The target is the antirestriction protein ArdR from Gammaproteobacteria: MKAIVTIAQLIEALRSTAAKWRAGNQEHREGVVLVWDGEVYGWKNELRDPDSERPSAYALDKAGLIFRAEGGDDYNGAKAWVAVDPDTQ

The starting antibody Fv, with heavy (HC) and light (LC) chains each numbered sequentially: VH: EVQLVQSGAEVKKPGSSVKVSCKASGGTFSDGDISWVRQAPGQGLEWMGVIYPAPGITNYAQKFQGRVTITADESTSTAYMELSSLRSEDTAVYYCARSNPKTRSGGFLYWGQGTLVTVSS VL: NFMLTQPHSVSESPGKTVTISCTRSSGSIGSSYVQWYQQRPGSAPTTVIYEEGMRPSGVPDRFSGSIDSSSNSASLTISGLKTEDEADYYCQSYDKSVDSYVFGGGTKLTVL

In silico complex, binder last:
Amino acid sequence: MKAIVTIAQLIEALRSTAAKWRAGNQEHREGVVLVWDGEVYGWKNELRDPDSERPSAYALDKAGLIFRAEGGDDYNGAKAWVAVDPDTQ
Amino acid sequence: EVQLVQSGAEVKKPGSSVKVSCKASGGTFSDGDISWVRQAPGQGLEWMGVIYPAPGITNYAQKFQGRVTITADESTSTAYMELSSLRSEDTAVYYCARSNPKTRSGGFLYWGQGTLVTVSS
Amino acid sequence: NFMLTQPHSVSESPGKTVTISCTRSSGSIGSSYVQWYQQRPGSAPTTVIYEEGMRPSGVPDRFSGSIDSSSNSASLTISGLKTEDEADYYCQSYDKSVDSYVFGGGTKLTVL
């Protein structure tokens, strides 16, 4: 991650990135936008199948809710999607 | 940008082996994977196997188990596919392909130009 | 182990829309990403859709990918058909149970 030091800064960066992508990909207004290392790399019609993603990938739904792929490893994929709460320290 | 350049066409006799190279440029060679896909004349695409260069892990399609060996040389950014005990049915164009490194088992974003291997007596 | 089944051929007129299906034989279509590759005669495949709905740079937005869980299938939709779209199209997915890539049999698109 670039010089992002707080959860709030991370969330804002992710939302901005996803919104920019959706503006150029208007057939994908629903579903989740997938972000790795600050870049959109994928899209799915809904939040599902965490084992398809690397741990620490992010998913953003149409409302801007953010989920992080957690657990597992790069070879086996992640074990769960876990909500990112803006108020978490 | 990632580019994949393969070795030239080969003519082989039945029972021999062939080793096709795939030199990668651009990007980081050890990120992600390199797969080999073949296409017999008039046929569809057939996945043969993959190597993940960083951990050195390989996996082969069951059809090719025991006949295919996929290797990688990080110092030259080159992957290799060796197919042994060649038969006329192995006549095909062989492609290397590299997936999107940002996701597990992502789509093949980069394809080599293909290497024709002809197996005939 | 699953198979991906595509129609052998489809055809449609320039300017119209075509949909090419890709049906997964067992397990959920959505459990792994579906990719679509275009191949013109004598050429290497090129990627038109990856990771379900993504387009590589240079692929026009008239190409789109989707999945349908009820029919357990993926679709490539090409709108505003052009004669240059005439090619073979392959879907591809990943079988997590054996860590192997799986290709569909391919569909020949004819633009009449």

Every structure and binding effect described here is a computational prediction, not a measurement.

What verdict would you give HC P55A/P101R for binding the target? Favourable; predicted binding goes up. In CDR-H3, HC P101 only grazes target R54, whereas the arginine lies against target Y41, hydrogen-bonds to the S52 backbone and forms a salt bridge with E53. In CDR-H2, HC A55 rests on target Y75, where the proline had no steady contact. HC N59 gains a hydrogen bond to that tyrosine too, while HC K102 leaves target W36, E39 and Y41 for D74 and the like-charged R54. Either mutation could account for the gain, and both enter the baseline.

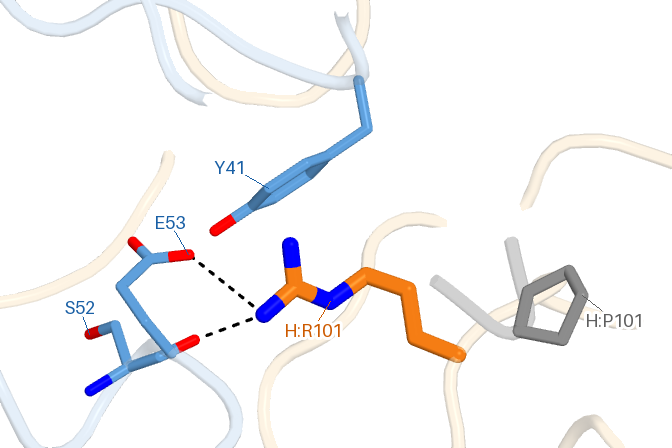
HC P101R with target Y41, S52 and E53, showing the old side chain in gray, the new one in orange and target residues in blue. The close-ups each come from a single predicted structure, whose polar contacts are dashed; a bond that most other predictions lack is treated as absent in the text.

May I ask whether HC R101P/T103G is bad news for binding? Yes, the prediction is worse. The proline trades the arginine's contacts for a backbone hydrogen bond to target R54, and the glycine gives up the threonine's hydrogen bonds to the target D74 backbone. HC K102 recovers its salt bridge with target E39, and HC R104 reaches target D51 and E53, but apparently this is too little compensation. The baseline stays.

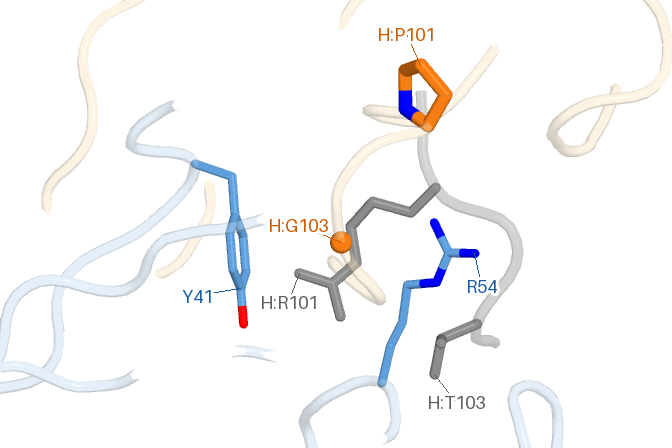
HC R101P/T103G with target Y41 and R54, the old binder laid onto the new pose.

Does the variant with HC R104D and LC E51G bind more tightly than the baseline? No; predicted binding is far weaker. HC R104 lies against target Y75, their backbones hydrogen-bonded, while LC E51 only skims target Y41, G42 and W43. The variant cannot be placed reliably, so its contacts are unknown. An aspartate may be unwelcome near the target's acidic loops, and a glycine may loosen CDR-L2, but we cannot separate the two effects.

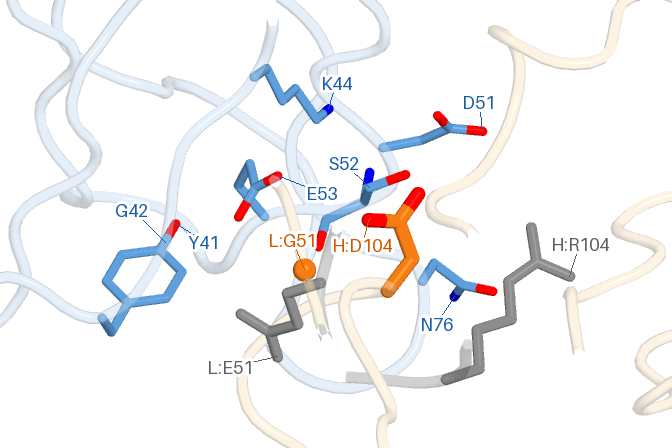
HC R104D and LC E51G laid onto the earlier pose, with target Y41, G42, D51, E53 and N76.

How would you judge HC T103G alone? Strongly unfavourable; modelled binding drops a long way. The threonine holds the target D74 backbone through both its own backbone and its hydroxyl. Glycine merely brushes target D74 and Y75, and neighbouring HC R104 loses its backbone bond to Y75. With arginine at HC 101, the threonine seems to keep this stretch of CDR-H3 aligned with the target loop.

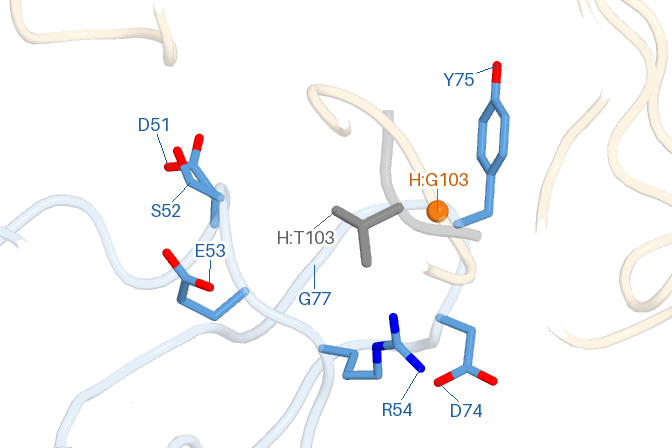
HC T103G with target D51 to R54, D74, Y75 and G77.

Is HC T103I together with LC Y33M/Y50N bad news? Yes, very bad news for predicted binding. Isoleucine lacks the hydroxyl that HC T103 offers target D74. Methionine lacks the ring that LC Y33 sets against target K44, S52 and E53, and the hydroxyl suited to bonding with E53. Framework residue LC Y50 has only a glancing contact with target Y41. No dependable complex emerges, and the blame cannot be assigned to one mutation.

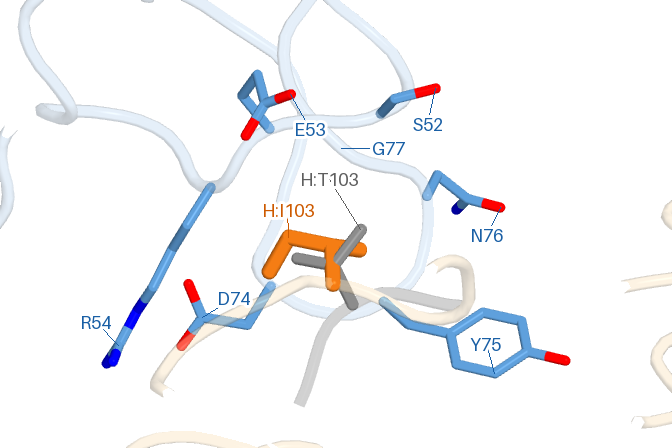
HC T103I with target S52 to R54 and D74 to G77.

Does LC Y33K tighten binding relative to the baseline? No; binding is computed to be far weaker. You might expect lysine to pair with target E53, the tyrosine's hydrogen-bond partner, but the tyrosine also lies against target K44. A flexible, positive side chain probably sacrifices the ring's packing while bringing like charges together. That remains an inference, since the variant has no trustworthy bound structure.

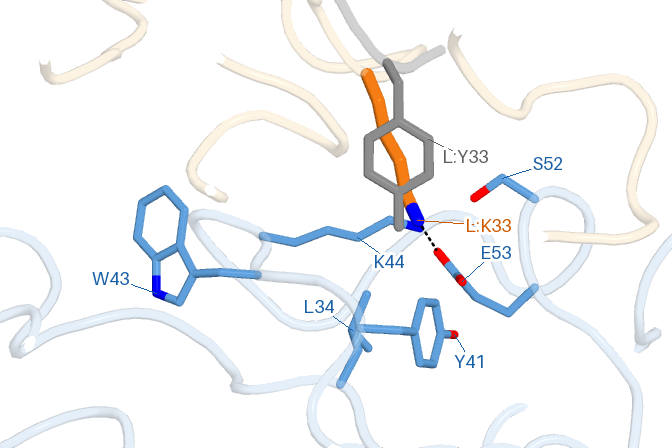
LC Y33K with target L34, Y41, W43, K44, S52 and E53.

What is your verdict on HC R104L/S105T with LC E52I? Unfavourable; predicted binding falls steeply. LC E52 sits against target W43, hydrogen-bonds to the N45 backbone and forms a salt bridge with R48, and an isoleucine side chain can do neither polar job. Leucine removes the charge of HC R104 beside target Y75, while HC S105 has just a faint contact with target S52. The variant's placement is uncertain, as is each mutation's share of the loss.

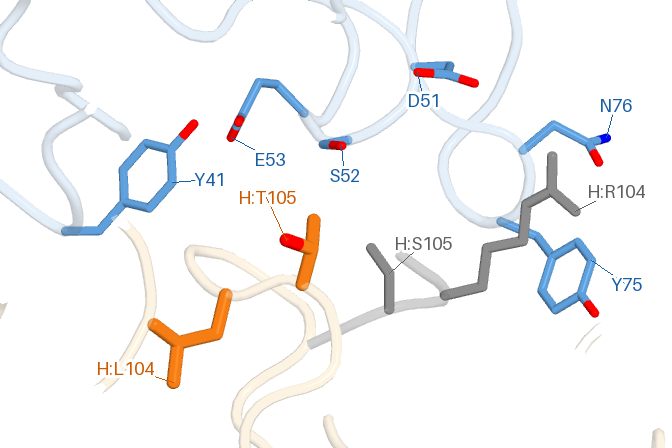
HC R104L/S105T laid onto the earlier pose, with target Y41, D51 to E53, Y75 and N76.

Would you call HC Y52F with LC E52D bad news? No, neither good nor bad; predicted binding is about the same. HC F52 rests on target Y75 as the tyrosine does. The shorter LC D52 keeps the salt bridge with target R48 but loses W43 and N45, and LC M54 slips off target Y41. Both mutations could be harmless, or their effects could cancel. The baseline is unchanged.

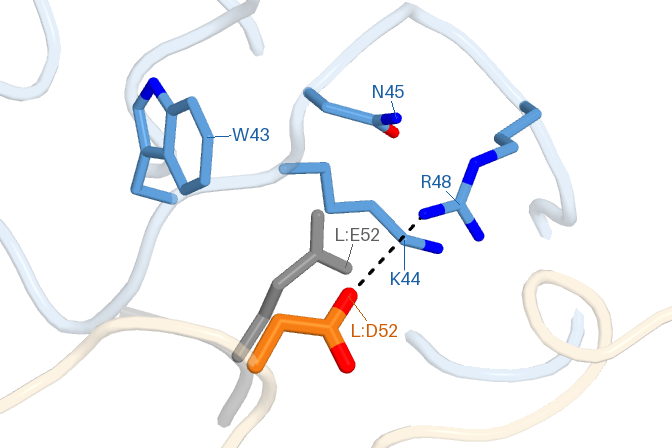
LC E52D with target W43, K44, N45 and R48.

Does HC T103D with LC G30N hold the target more tightly? No; the expected binding is much weaker, and no clear binding arrangement emerges. Aspartate puts a negative charge where the threonine bonds to target D74, in an already acidic neighbourhood. LC G30 bonds through its backbone to target R48, and adding a side chain might disturb that geometry. Either could be responsible.

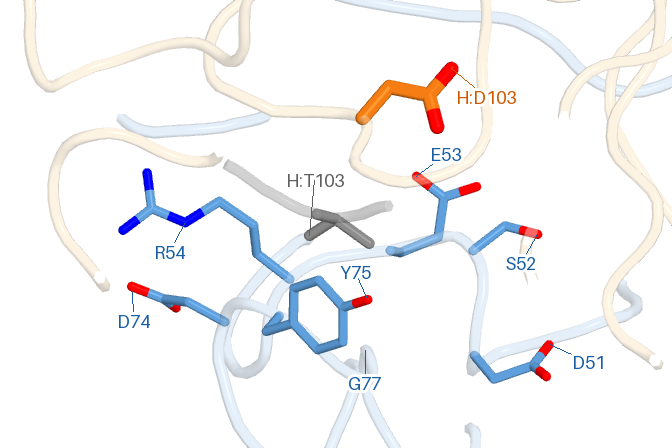
HC T103D laid onto the earlier pose, with target D51 to R54, D74 and Y75.

What verdict does LC E52Q deserve? Unfavourable; computed binding goes down sharply. Glutamine has the glutamate's length and could in principle still reach target W43 and N45, but it cannot form the salt bridge with R48. This variant has no reliable pose, whereas the one carrying aspartate keeps the bridge and holds level. The negative charge therefore seems to matter more than the length.

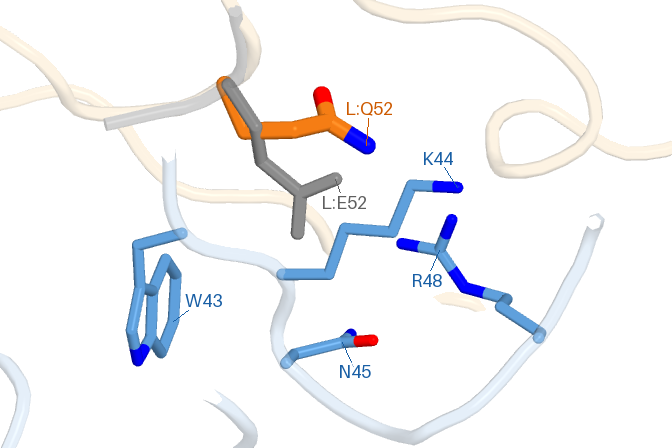
LC E52Q laid onto the earlier pose, with target W43, K44, N45 and R48.

And is LC Y33N bad news for the binder? Yes, predicted binding is weaker. The small asparagine hardly reaches target K44 and loses the tyrosine's contacts with S52 and E53. Hydrogen bonds from HC N59 to target Y75 and from LC K96 to target S52 also disappear, though HC K102 now leans on target R54. Polarity alone appears insufficient here without the ring's reach and broad surface.

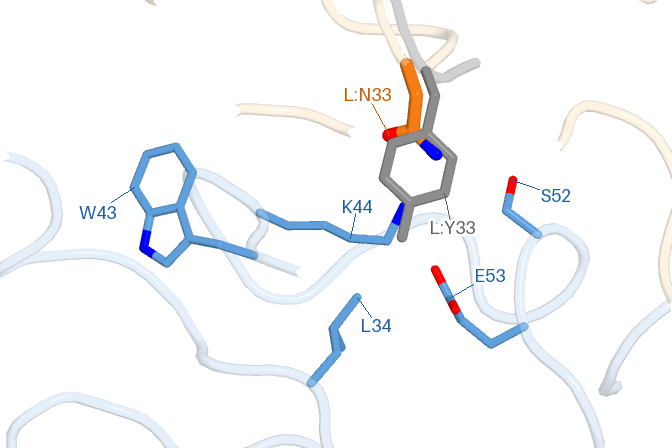
LC Y33N with target L34, W43, K44, S52 and E53.

Is binding tighter with HC T103I and LC K96R? No; it is predicted to be far weaker. Isoleucine fits against target S52, E53 and G77, but the bonds to D74 vanish, as does the backbone bond between HC R104 and target Y75. LC R96 still touches target D51 and bonds to its backbone, yet loses the lysine's salt bridge there and its hydrogen bond to S52. The new contacts seem a poor exchange, although neither mutation is tested alone.

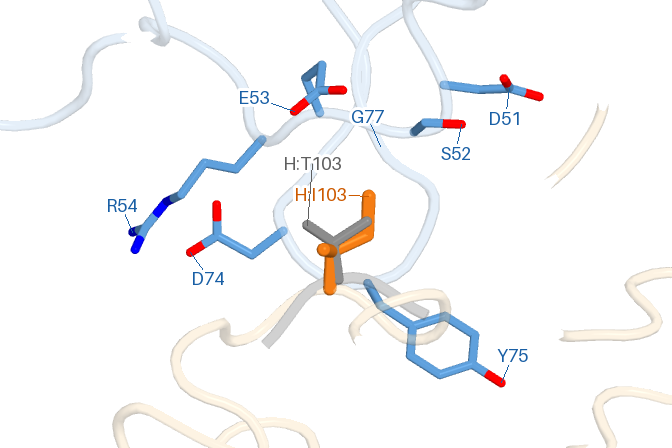
HC T103I with target D51 to R54, D74, Y75 and G77.

How would you rate HC R101P with LC M54N? Very unfavourable; modelled binding falls far below the baseline. Proline removes the arginine that engages target Y41, S52 and E53. LC M54 covers target W21, Y41 and G42, a largely nonpolar patch that a short, polar asparagine probably suits badly. With two mutations and no credible structure for the complex, the cause stays open.

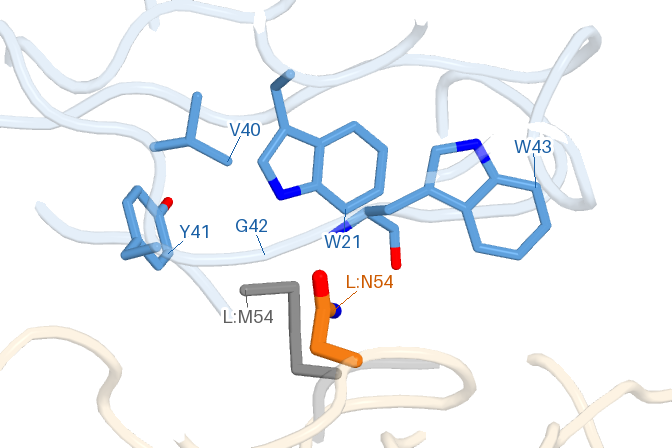
LC M54N with target W21 and V40 to W43.

May I ask if HC N59L/S105Y with LC K96M is bad news? Yes, predicted binding is much worse. Leucine cannot supply the side-chain hydrogen bond from HC N59 to target Y75, and methionine removes the charge that LC K96 pairs with target D51. Tyrosine adds considerable bulk where HC S105 just grazes target S52. Any of these may contribute, and the variant's position is too uncertain to say more.

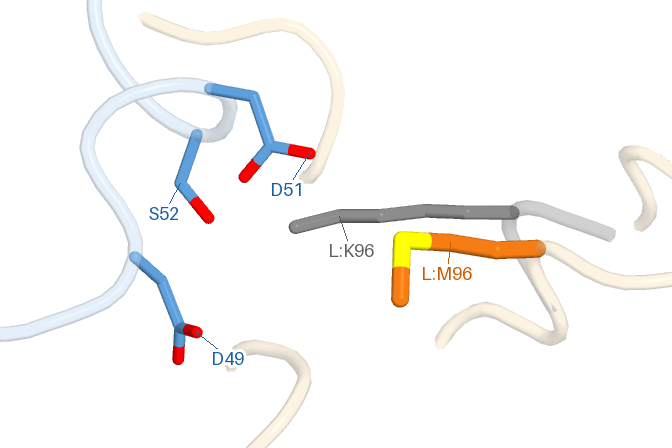
LC K96M with target D49, D51 and S52.

Does HC Y52F by itself bind more tightly than the baseline? Yes, it is predicted to, and it becomes the new baseline. Both rings rest on target Y75, so the contacts do not explain why removing the hydroxyl helps. The result does suggest that LC E52D carries a cost, which offsets this gain when the two are combined.

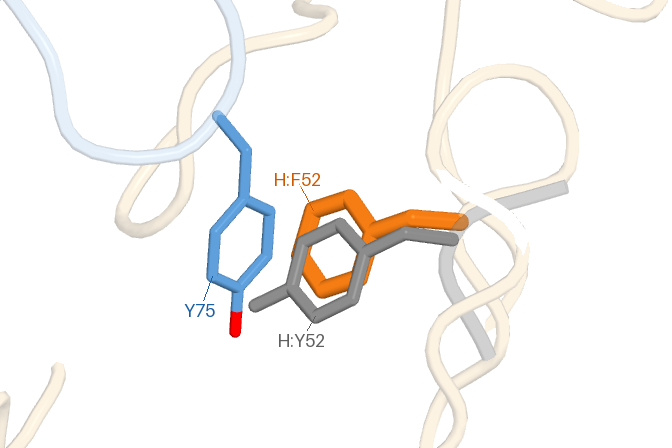
HC Y52F with target Y75.

What verdict would you give HC R101P/T103G/S105R? Favourable; predicted binding rises, and all three mutations are kept. As before, HC P101 exchanges the arginine's contacts for a backbone bond to target R54, and HC G103 surrenders the bonds to target D74. Now, however, HC R105 hydrogen-bonds to the target Y75 backbone, where the serine only brushed S52. HC K102 moves away from target R54 to lie against W36 and pair with E39, while target Y75 loses its contact with HC A55 and its backbone-to-backbone bond with HC R104.

Since HC R101P/T103G fares worse without it, HC R105 plausibly makes the rearranged loop worthwhile. But S105R is never tested alone, and the baseline now also carries HC F52, so the credit belongs to the combination.

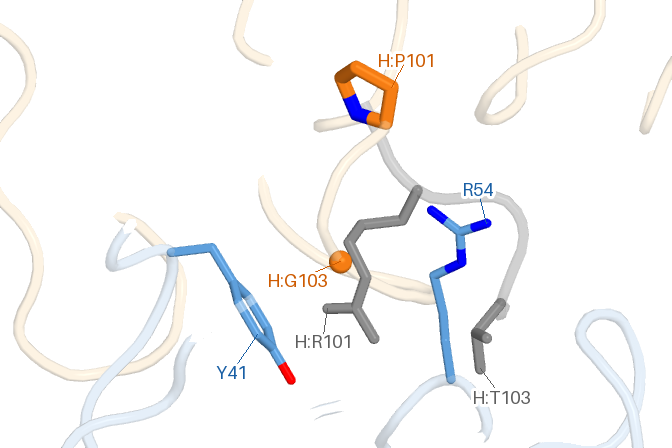
HC R101P/T103G with target Y41 and R54, the old binder overlaid on the new pose.

The best design overall, predicted to bind far better than the start, differs from it by HC Y52F/P55A/T103G/S105R: VH: EVQLVQSGAEVKKPGSSVKVSCKASGGTFSDGDISWVRQAPGQGLEWMGVIFPAAGITNYAQKFQGRVTITADESTSTAYMELSSLRSEDTAVYYCARSNPKGRRGGFLYWGQGTLVTVSS VL: NFMLTQPHSVSESPGKTVTISCTRSSGSIGSSYVQWYQQRPGSAPTTVIYEEGMRPSGVPDRFSGSIDSSSNSASLTISGLKTEDEADYYCQSYDKSVDSYVFGGGTKLTVL

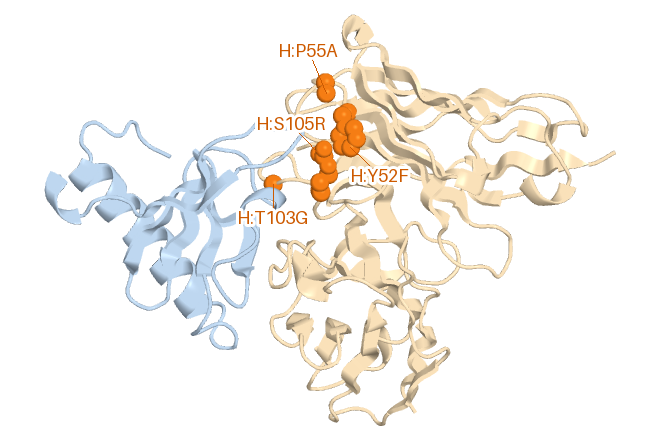
The whole final complex, with the target pale blue, the binder pale orange and side chains that differ from the start as orange spheres.

So what does ArdR want from a binder? On the light chain, the predictions favour tyrosine at LC 33 against target L34, K44 and E53, and an acid, preferably glutamate, at LC 52 opposite target R48. Single mutations support both choices. With less direct evidence, they favour a nonpolar methionine at LC 54 over target W21 and Y41, and lysine at LC 96 beside target D51. LC R55 also pairs with target E27, though no variant tests it.

On the heavy chain, they favour phenylalanine at HC 52, joining HC I57 on target Y75, and a positively charged CDR-H3. HC K102 pairs with target E39, HC R104 bonds to the backbones of target D51, D74 and Y75, and HC R105 also bonds to that of Y75. They argue against neutralising LC 52, removing the ring at LC 33, or replacing HC T103 while HC R101 is present. Glycine at HC 103 is favoured only in company with HC P101 and R105, so the residues of this loop are best judged together.